Target, a 3-hydroxyacyl-[acyl-carrier-protein] dehydratase from Bacillota: MLDINAIKELLPHRFPFLLVDRVIEIESGKRAVAIKNITTNDYYSQQEYFNGEYVMPGALQVEAMAQVSAFVVMDLIEDKTQIPLFASIEKARFRKPALPGDQLRIEVILKRFKAKMGKFKATTYIGDEIASEAEITCMLVKMKQ

Starting minibinder, 63 residues: SNYNKPGDQFIAALEAAEELGIISKEQRLRVLDILKKHGISAEDKDFIEKLFDVMEEVDKVLN

The two are predicted to dock like this:
């Protein structure tokens, strides 16, 4: 289990773009599970509106999936200051709105990995229900020096 | 942008990464040159699989 301090050592993202609160499961090279708590204080909670409620935008849910994907493969790479860059997002579906007070459980499964690029199947849950899912392809890139 | 094809998404992602200062223009153009050298088109239905085939070269440019 990784708390926020351990996460910040591995990801360069910071407020308001760090979207992973806790990593609860890691199967190195296979799978990771992380937590994102959705609050009224999140910067996006008052920016996207659906059926009279502010929601975590689907695009940010997919961004969270990419941040979690780094933990699936981070033990396989020596440079942990790299960030995920999307190569593609496929088959994205948003089934349930994610509201303040909800907790997303973000599961990311590695499907293929080569040379710091990975293809993943990602699913977010609220309780027992799928909130969103996608197939994402990400590459790890060292930020420009 | 919401592109249907993974190749168009990848090219747009490189452009966005350059705009944000994550990669340089030189890095972006060199990645595009690698794709061209290997005959990889953004329109290819198997674009992601082909990208995996050249990732050792792409990784050297980006990292």
């Amino acid at each position: 289990m990784l708390d926020i301090n351990a996460i910040k050592e591995l990801l360069p993202h910071r407020f308001p773009f760090l979207l992973v609160d806790r990593v609860i499961e890691i199967e190195s090279g296979k799978r990771a599970v992380a937590i994102k708590n959705i609050t009224t204080n999140d910067y996006y909670s008052q920016q996207e509106y659906f059926n009279g409620e502010y929601v975590m935008p689907g695009a940010l849910q997919v961004e969270a999936m990419a941040q979690v994907s780094a933990f699936v493969v981070m033990d396989l790479i020596e440079d942990k200051t790299q960030i995920p860059l999307f190569a593609s997002i496929e088959k994205a579906r948003f089934r349930k709105p994610a509201l303040p007070g909800d907790q997303l459980r973000i599961e990311v499964i590695l499907k293929r990995f080569k040379a710091k690029m990975g293809k993943f199947k990602a699913t977010t849950y609220i309780g027992d229900e799928i909130a969103s899912e996608a197939e994402i392809t990400c590459m790890l890139v060292k930020m420009k020096q | 942008s919401n592109y249907n094809k993974p190749g168009d998404q990848f090219i747009a992602a490189l452009e966005a990464a350059e705009e944000l200062g994550i990669i340089s223009k030189e890095q972006r153009l060199r990645v595009l040159d690698i794709l061209k050298k290997h005959g990889i088109s953004a329109e290819d239905k198997d674009f992601i699989e082909k990208l995996f085939d050249v990732m050792e070269e792409v990784d050297k440019v980006l990292n």

The site lay mostly on target strands, taking in I83, L85 to I89, R112, K114, M117 to K119, T137 and M139 to K142, with loop residues A115, K116 and M143. Binder helix 1 ran along target L85 to I89, while helix 3 covered M117 and the basic residues around it. All structures and binding outcomes here were computational estimates, with no experimental measurement behind them.

Each mutant was compared with the parent, the best design up to that point, initially the starting minibinder.

## G21->A + L51->Q

This pair was predicted to impair binding. Binder loop position 21 only grazed target K144 with either residue. In helix 3, Q51 still lay against target M117, but a polar amide may have suited that methionine less well than leucine did. The pair was dropped.

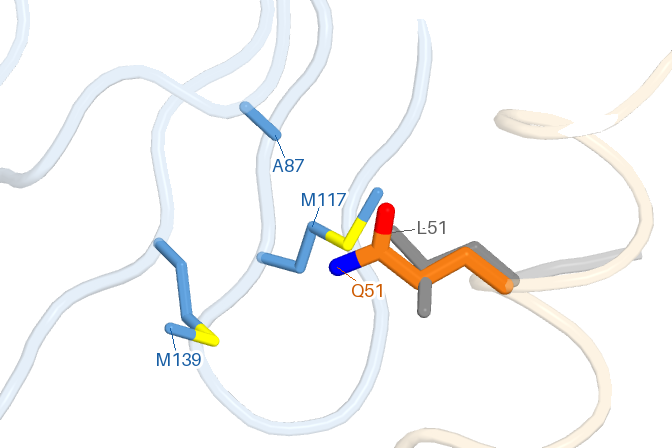
L51->Q near target A87, M117 and M139, with the old side chain in gray, the new one in orange and target residues in blue. Only one of the repeated predictions is pictured each time, with dashes for its possible hydrogen bonds; the discussion ignores those that don't recur across predictions.

## I23->V + F52->L

Predicted affinity was lower with these substitutions, and neither was kept. Loop position 23 stayed at the fringe, near target V141 and K144. In helix 3, the F52 ring had spanned target R112 to K114 and M117 to K119, whereas leucine reached only R112 and M117. That reduced coverage seemed the likelier cause.

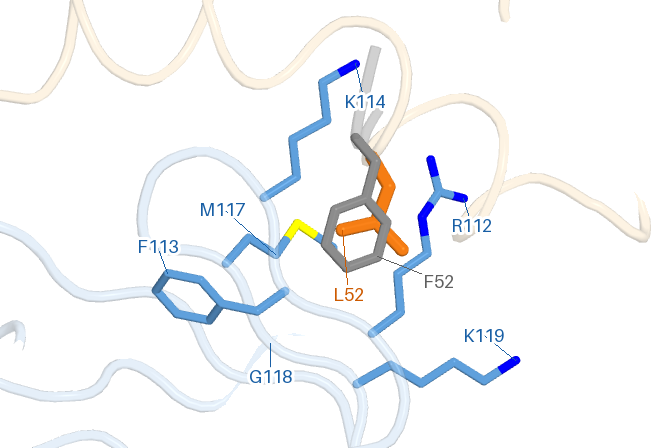
F52->L beside target R112, K114, M117 and K119.

## F52->Y + N63->W

This mutant was far less likely to bind, by the model, and the parent stayed. Y52 hydrogen-bonded to the target K119 backbone but covered less of the surrounding patch. At the binder's C terminus, W63 rested against target D79, K116, V141 and K142, giving up asparagine's hydrogen bonds to Q82 and the L140 and K142 backbone. Either change could have been responsible.

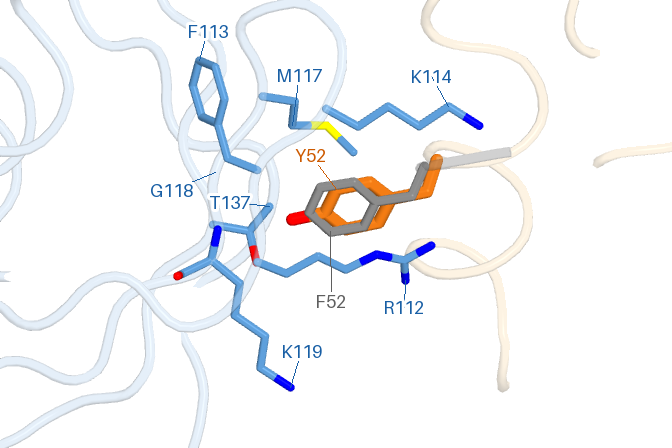
F52->Y with target R112, K114, M117, K119 and T137.

## A17->I + I48->M

Together, these substitutions were predicted to be damaging and were discarded. I17 in helix 1 met target L85, as alanine had. M48 in helix 3 retained target S88 and T137 and added M117. The contacts did not explain the decline.

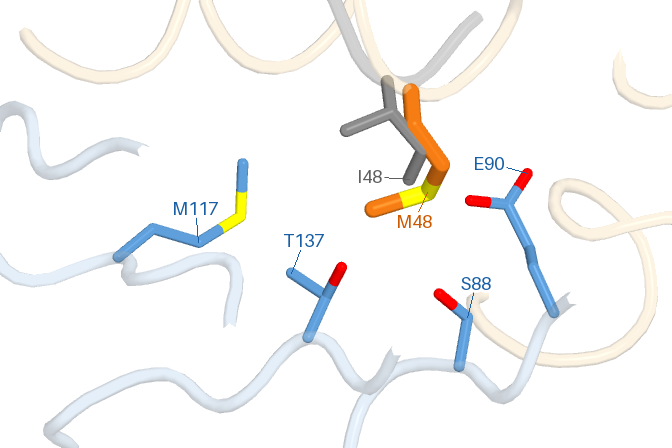
I48->M among target S88, E90, M117 and T137.

## M55->A

Shortening this helix 3 side chain was predicted to improve binding, and the mutant became the parent. Methionine had touched target A115, M117 and M139, while alanine sat against K114 and M117. Binder I48, F52 and E56 picked up target A87, T137 and A115, respectively, although some other contacts disappeared. The smaller residue may have let the helix settle more snugly.

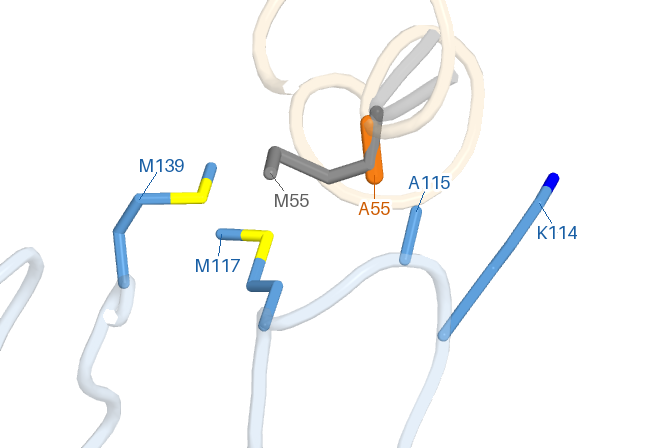
M55->A next to target K114, A115, M117 and M139.

## I22->W + F52->E

Predicted affinity was much lower, so the pair was dropped. W22 extended the binder loop's reach from target I83 to target H13 and M143. E52 formed a salt bridge with target R112 and still touched M117, but lost the ring's other contacts. Binder Q9 and F10 also lost hydrogen bonds to the target backbone. A charge pair was apparently no substitute for broad packing, though W22 may have contributed.

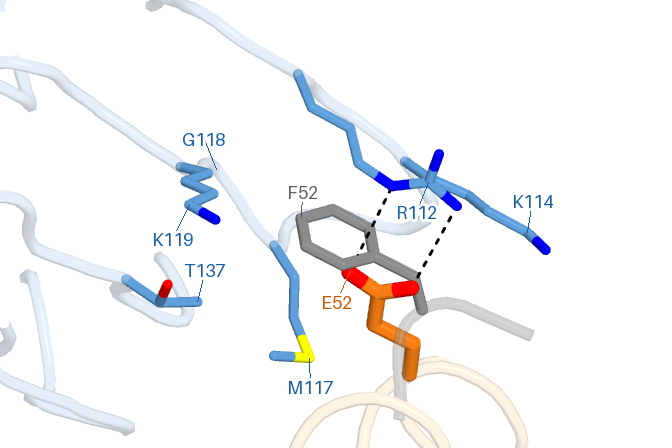
F52->E facing target R112, K114, M117 and K119.

## S24->I + F52->L

The model predicted greatly impaired binding for this mutant, which was set aside. Binder S24 had brushed target K144, and isoleucine found no lasting partner. L52 again reached only target R112 and M117. Binder E49 and D53 gained salt bridges to target K119 and R112, but these did not rescue the combination.

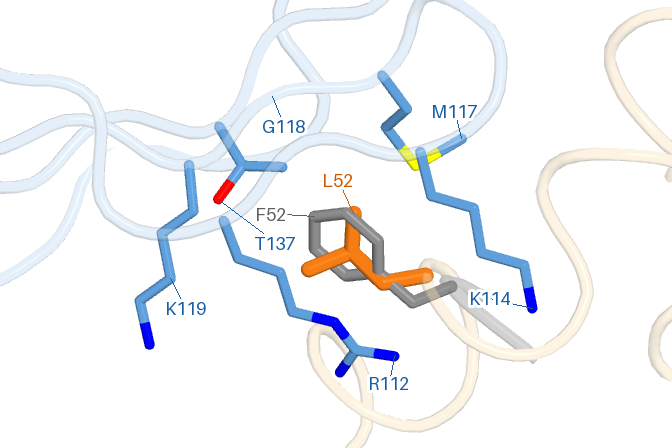
F52->L with target R112, K114, M117, K119 and T137.

## D59->E

This substitution was predicted to be tolerated, with essentially no change, so D59 stayed. Both residues lay against target A115 and K116 from helix 3, and the longer glutamate added a salt bridge to K116. Such pairs often yield little near a protein's surface, where water competes for both charges.

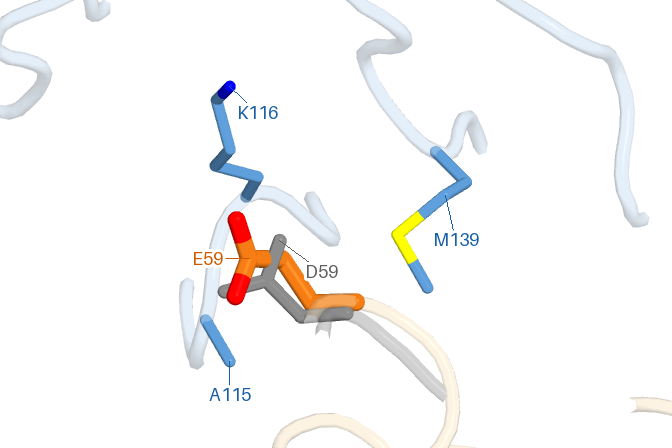
D59->E near target A115, K116 and M139.

## A55->Y

Tyrosine was predicted to be severely damaging here, and alanine was retained. Y55 contacted target K116, M117 and M139 in place of K114 and M117. Binder I48 and E56 lost the A87 and A115 contacts that had arrived with alanine, and binder A17 left target L85. As with methionine, bulk probably disturbed how helix 3 was seated.

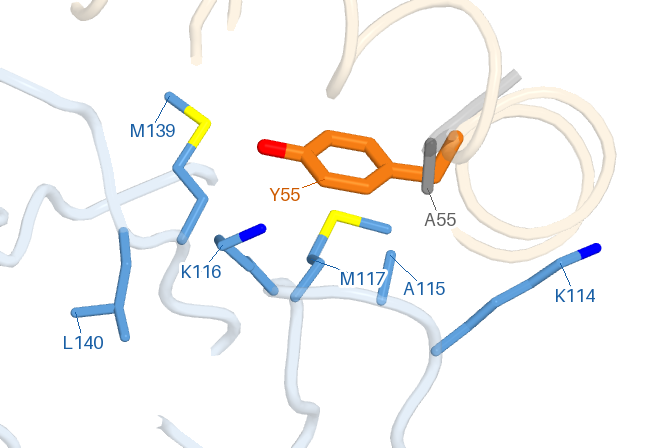
A55->Y among target K114, A115, K116, M117 and M139.

## A55->M + N63->Y

Predicted affinity fell steeply, and the parent was unchanged. Restoring M55 regained target M139 but lost K114. Y63 hydrogen-bonded to target D79 and touched K116, abandoning asparagine's bonds to the L140 and K142 backbone. Methionine had already compared unfavorably with alanine, and losing these terminal bonds plausibly added to the cost.

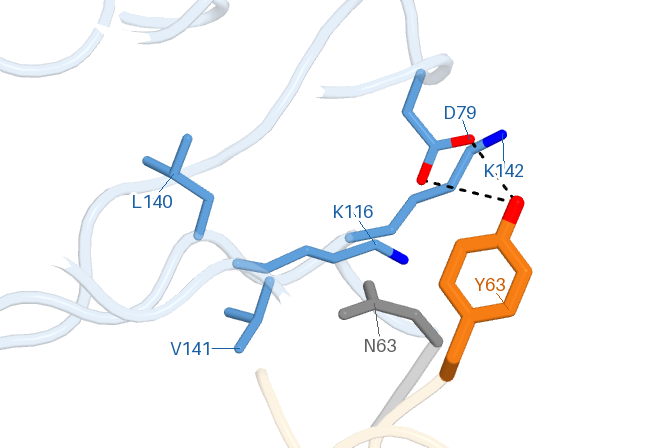
N63->Y beside target D79, K116, L140, V141 and K142.

## Q9->M + A13->G

These helix 1 substitutions were predicted to be advantageous, and both were carried into the new parent. Glutamine had touched target S88 and I89 and hydrogen-bonded to the I89 backbone. Methionine lacked that bond but stretched along F86 to I89. Binder A13 had only skimmed target F86, and glycine made no consistent contact. Wider nonpolar packing may have outweighed the lost hydrogen bonds, which included binder F10's backbone bond to target A87, but neither substitution was tested alone.

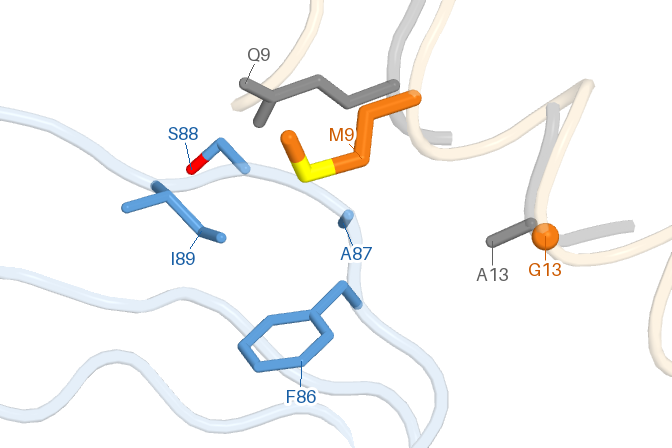
Q9->M + A13->G along target F86, A87, S88 and I89.

## I48->S + F52->L

By the model, this pair was much less likely to bind, and it was not adopted. S48 hydrogen-bonded to target E90 and K119 and stayed near T137, but lost isoleucine's contacts with A87 and S88. L52 touched target R112, M117 and K119 while losing K114, G118 and T137. Shrinking two hydrophobic residues a helical turn apart probably left this region poorly filled.

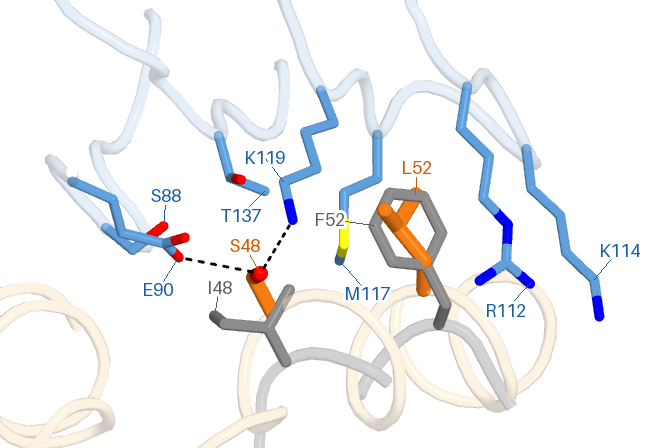
I48->S + F52->L with target S88, E90, R112, M117, K119 and T137.

## L51->E + D59->A

Binding was predicted to be heavily impaired, and the parent stood. The model could not place this binder reliably, so its contacts could not be interpreted. In the parent, L51 had met target M117, and D59 had met A115, K116 and M139. Putting a charge beside the methionine was a plausible liability, but the effect of trimming D59 could not be separated from it.

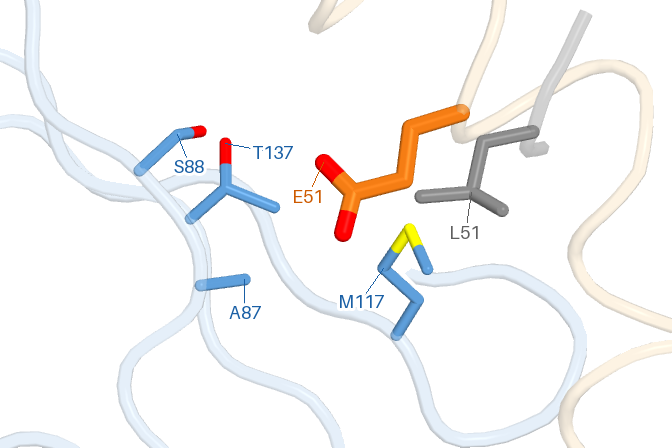
L51->E with target A87, S88, M117 and T137.

## F10->I

This single helix 1 substitution gave much lower predicted affinity and was dropped. Isoleucine kept phenylalanine's contact with target A87 and added M139, so the contacts alone did not account for the result. The flat ring may have fitted better, or supported the helix better, than a beta-branched side chain.

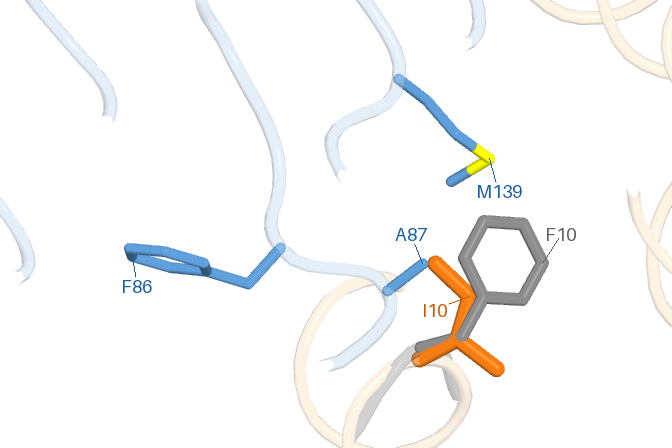
F10->I near target F86, A87 and M139.

## M9->L + A55->S

Predicted affinity was about level with that of the parent, which was retained. L9 covered the same target stretch, F86 to I89, as methionine. S55 stayed against target M117 and hydrogen-bonded to the K114 backbone. This was consistent with position 9 accepting another nonpolar chain and position 55 another small one.

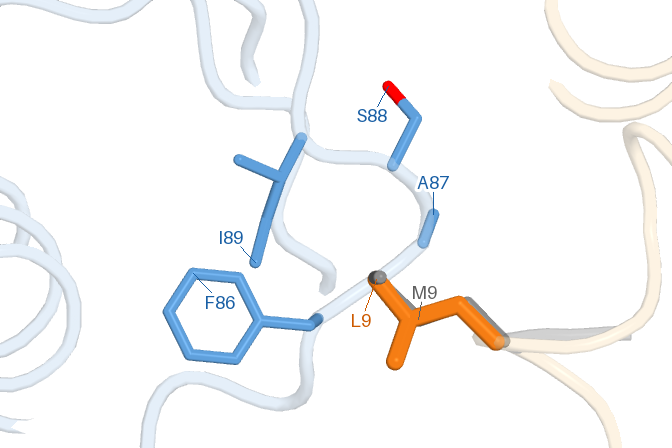
M9->L along target F86, A87, S88 and I89.

## L51->H

Histidine was predicted to be strongly damaging, so leucine stayed. H51 still touched target M117, and binder I48 and L62 gained contacts with target M117 and M139. With the glutamine and glutamate mutants, this isolated change suggested that position 51 needed nonpolar character, and that merely touching M117 was not enough.

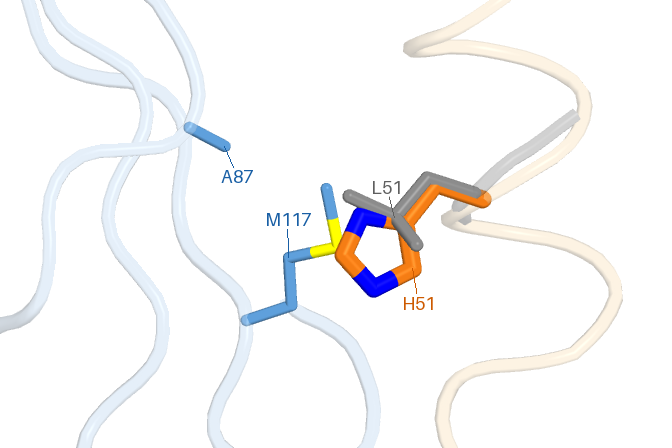
L51->H beside target A87 and M117.

## The resulting design and the site's preferences

The best design carried Q9->M + A13->G + M55->A. Its predicted affinity was higher than that of the starting minibinder, and its interface was modelled with confidence.

Final sequence: SNYNKPGDMFIAGLEAAEELGIISKEQRLRVLDILKKHGISAEDKDFIEKLFDVAEEVDKVLN

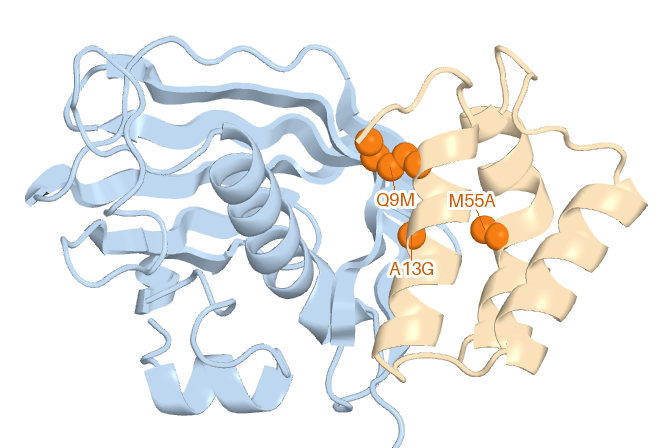
The whole final complex, with the target in pale blue, the binder in pale orange and side chains that differ from the start as orange spheres.

The predictions favored nonpolar coverage of the target strands. In binder helix 1, that meant methionine or leucine at position 9 along target F86 to I89, with G13 alongside, and phenylalanine at position 10 over A87. In helix 3, it meant I48 against target A87, S88 and T137, L51 against M117, and F52 across R112, K114, M117 to K119 and T137. Every mutant that replaced F52 fared worse, although each carried a second substitution.

Position 55, facing target K114 and M117, was best kept small, as alanine or perhaps serine. Either acidic residue served at position 59, beside target K116. At the C terminus, the predictions leaned toward N63 and its hydrogen bonds to the target L140 and K142 backbone, again on evidence from paired substitutions.

The changes to avoid, by the model, were bulk at position 55, polar or charged residues at 51, isoleucine at 10 and probably large aromatics at 63. Despite the site's many basic residues, added salt bridges brought no evident predicted gain, and close nonpolar fit appeared to matter more.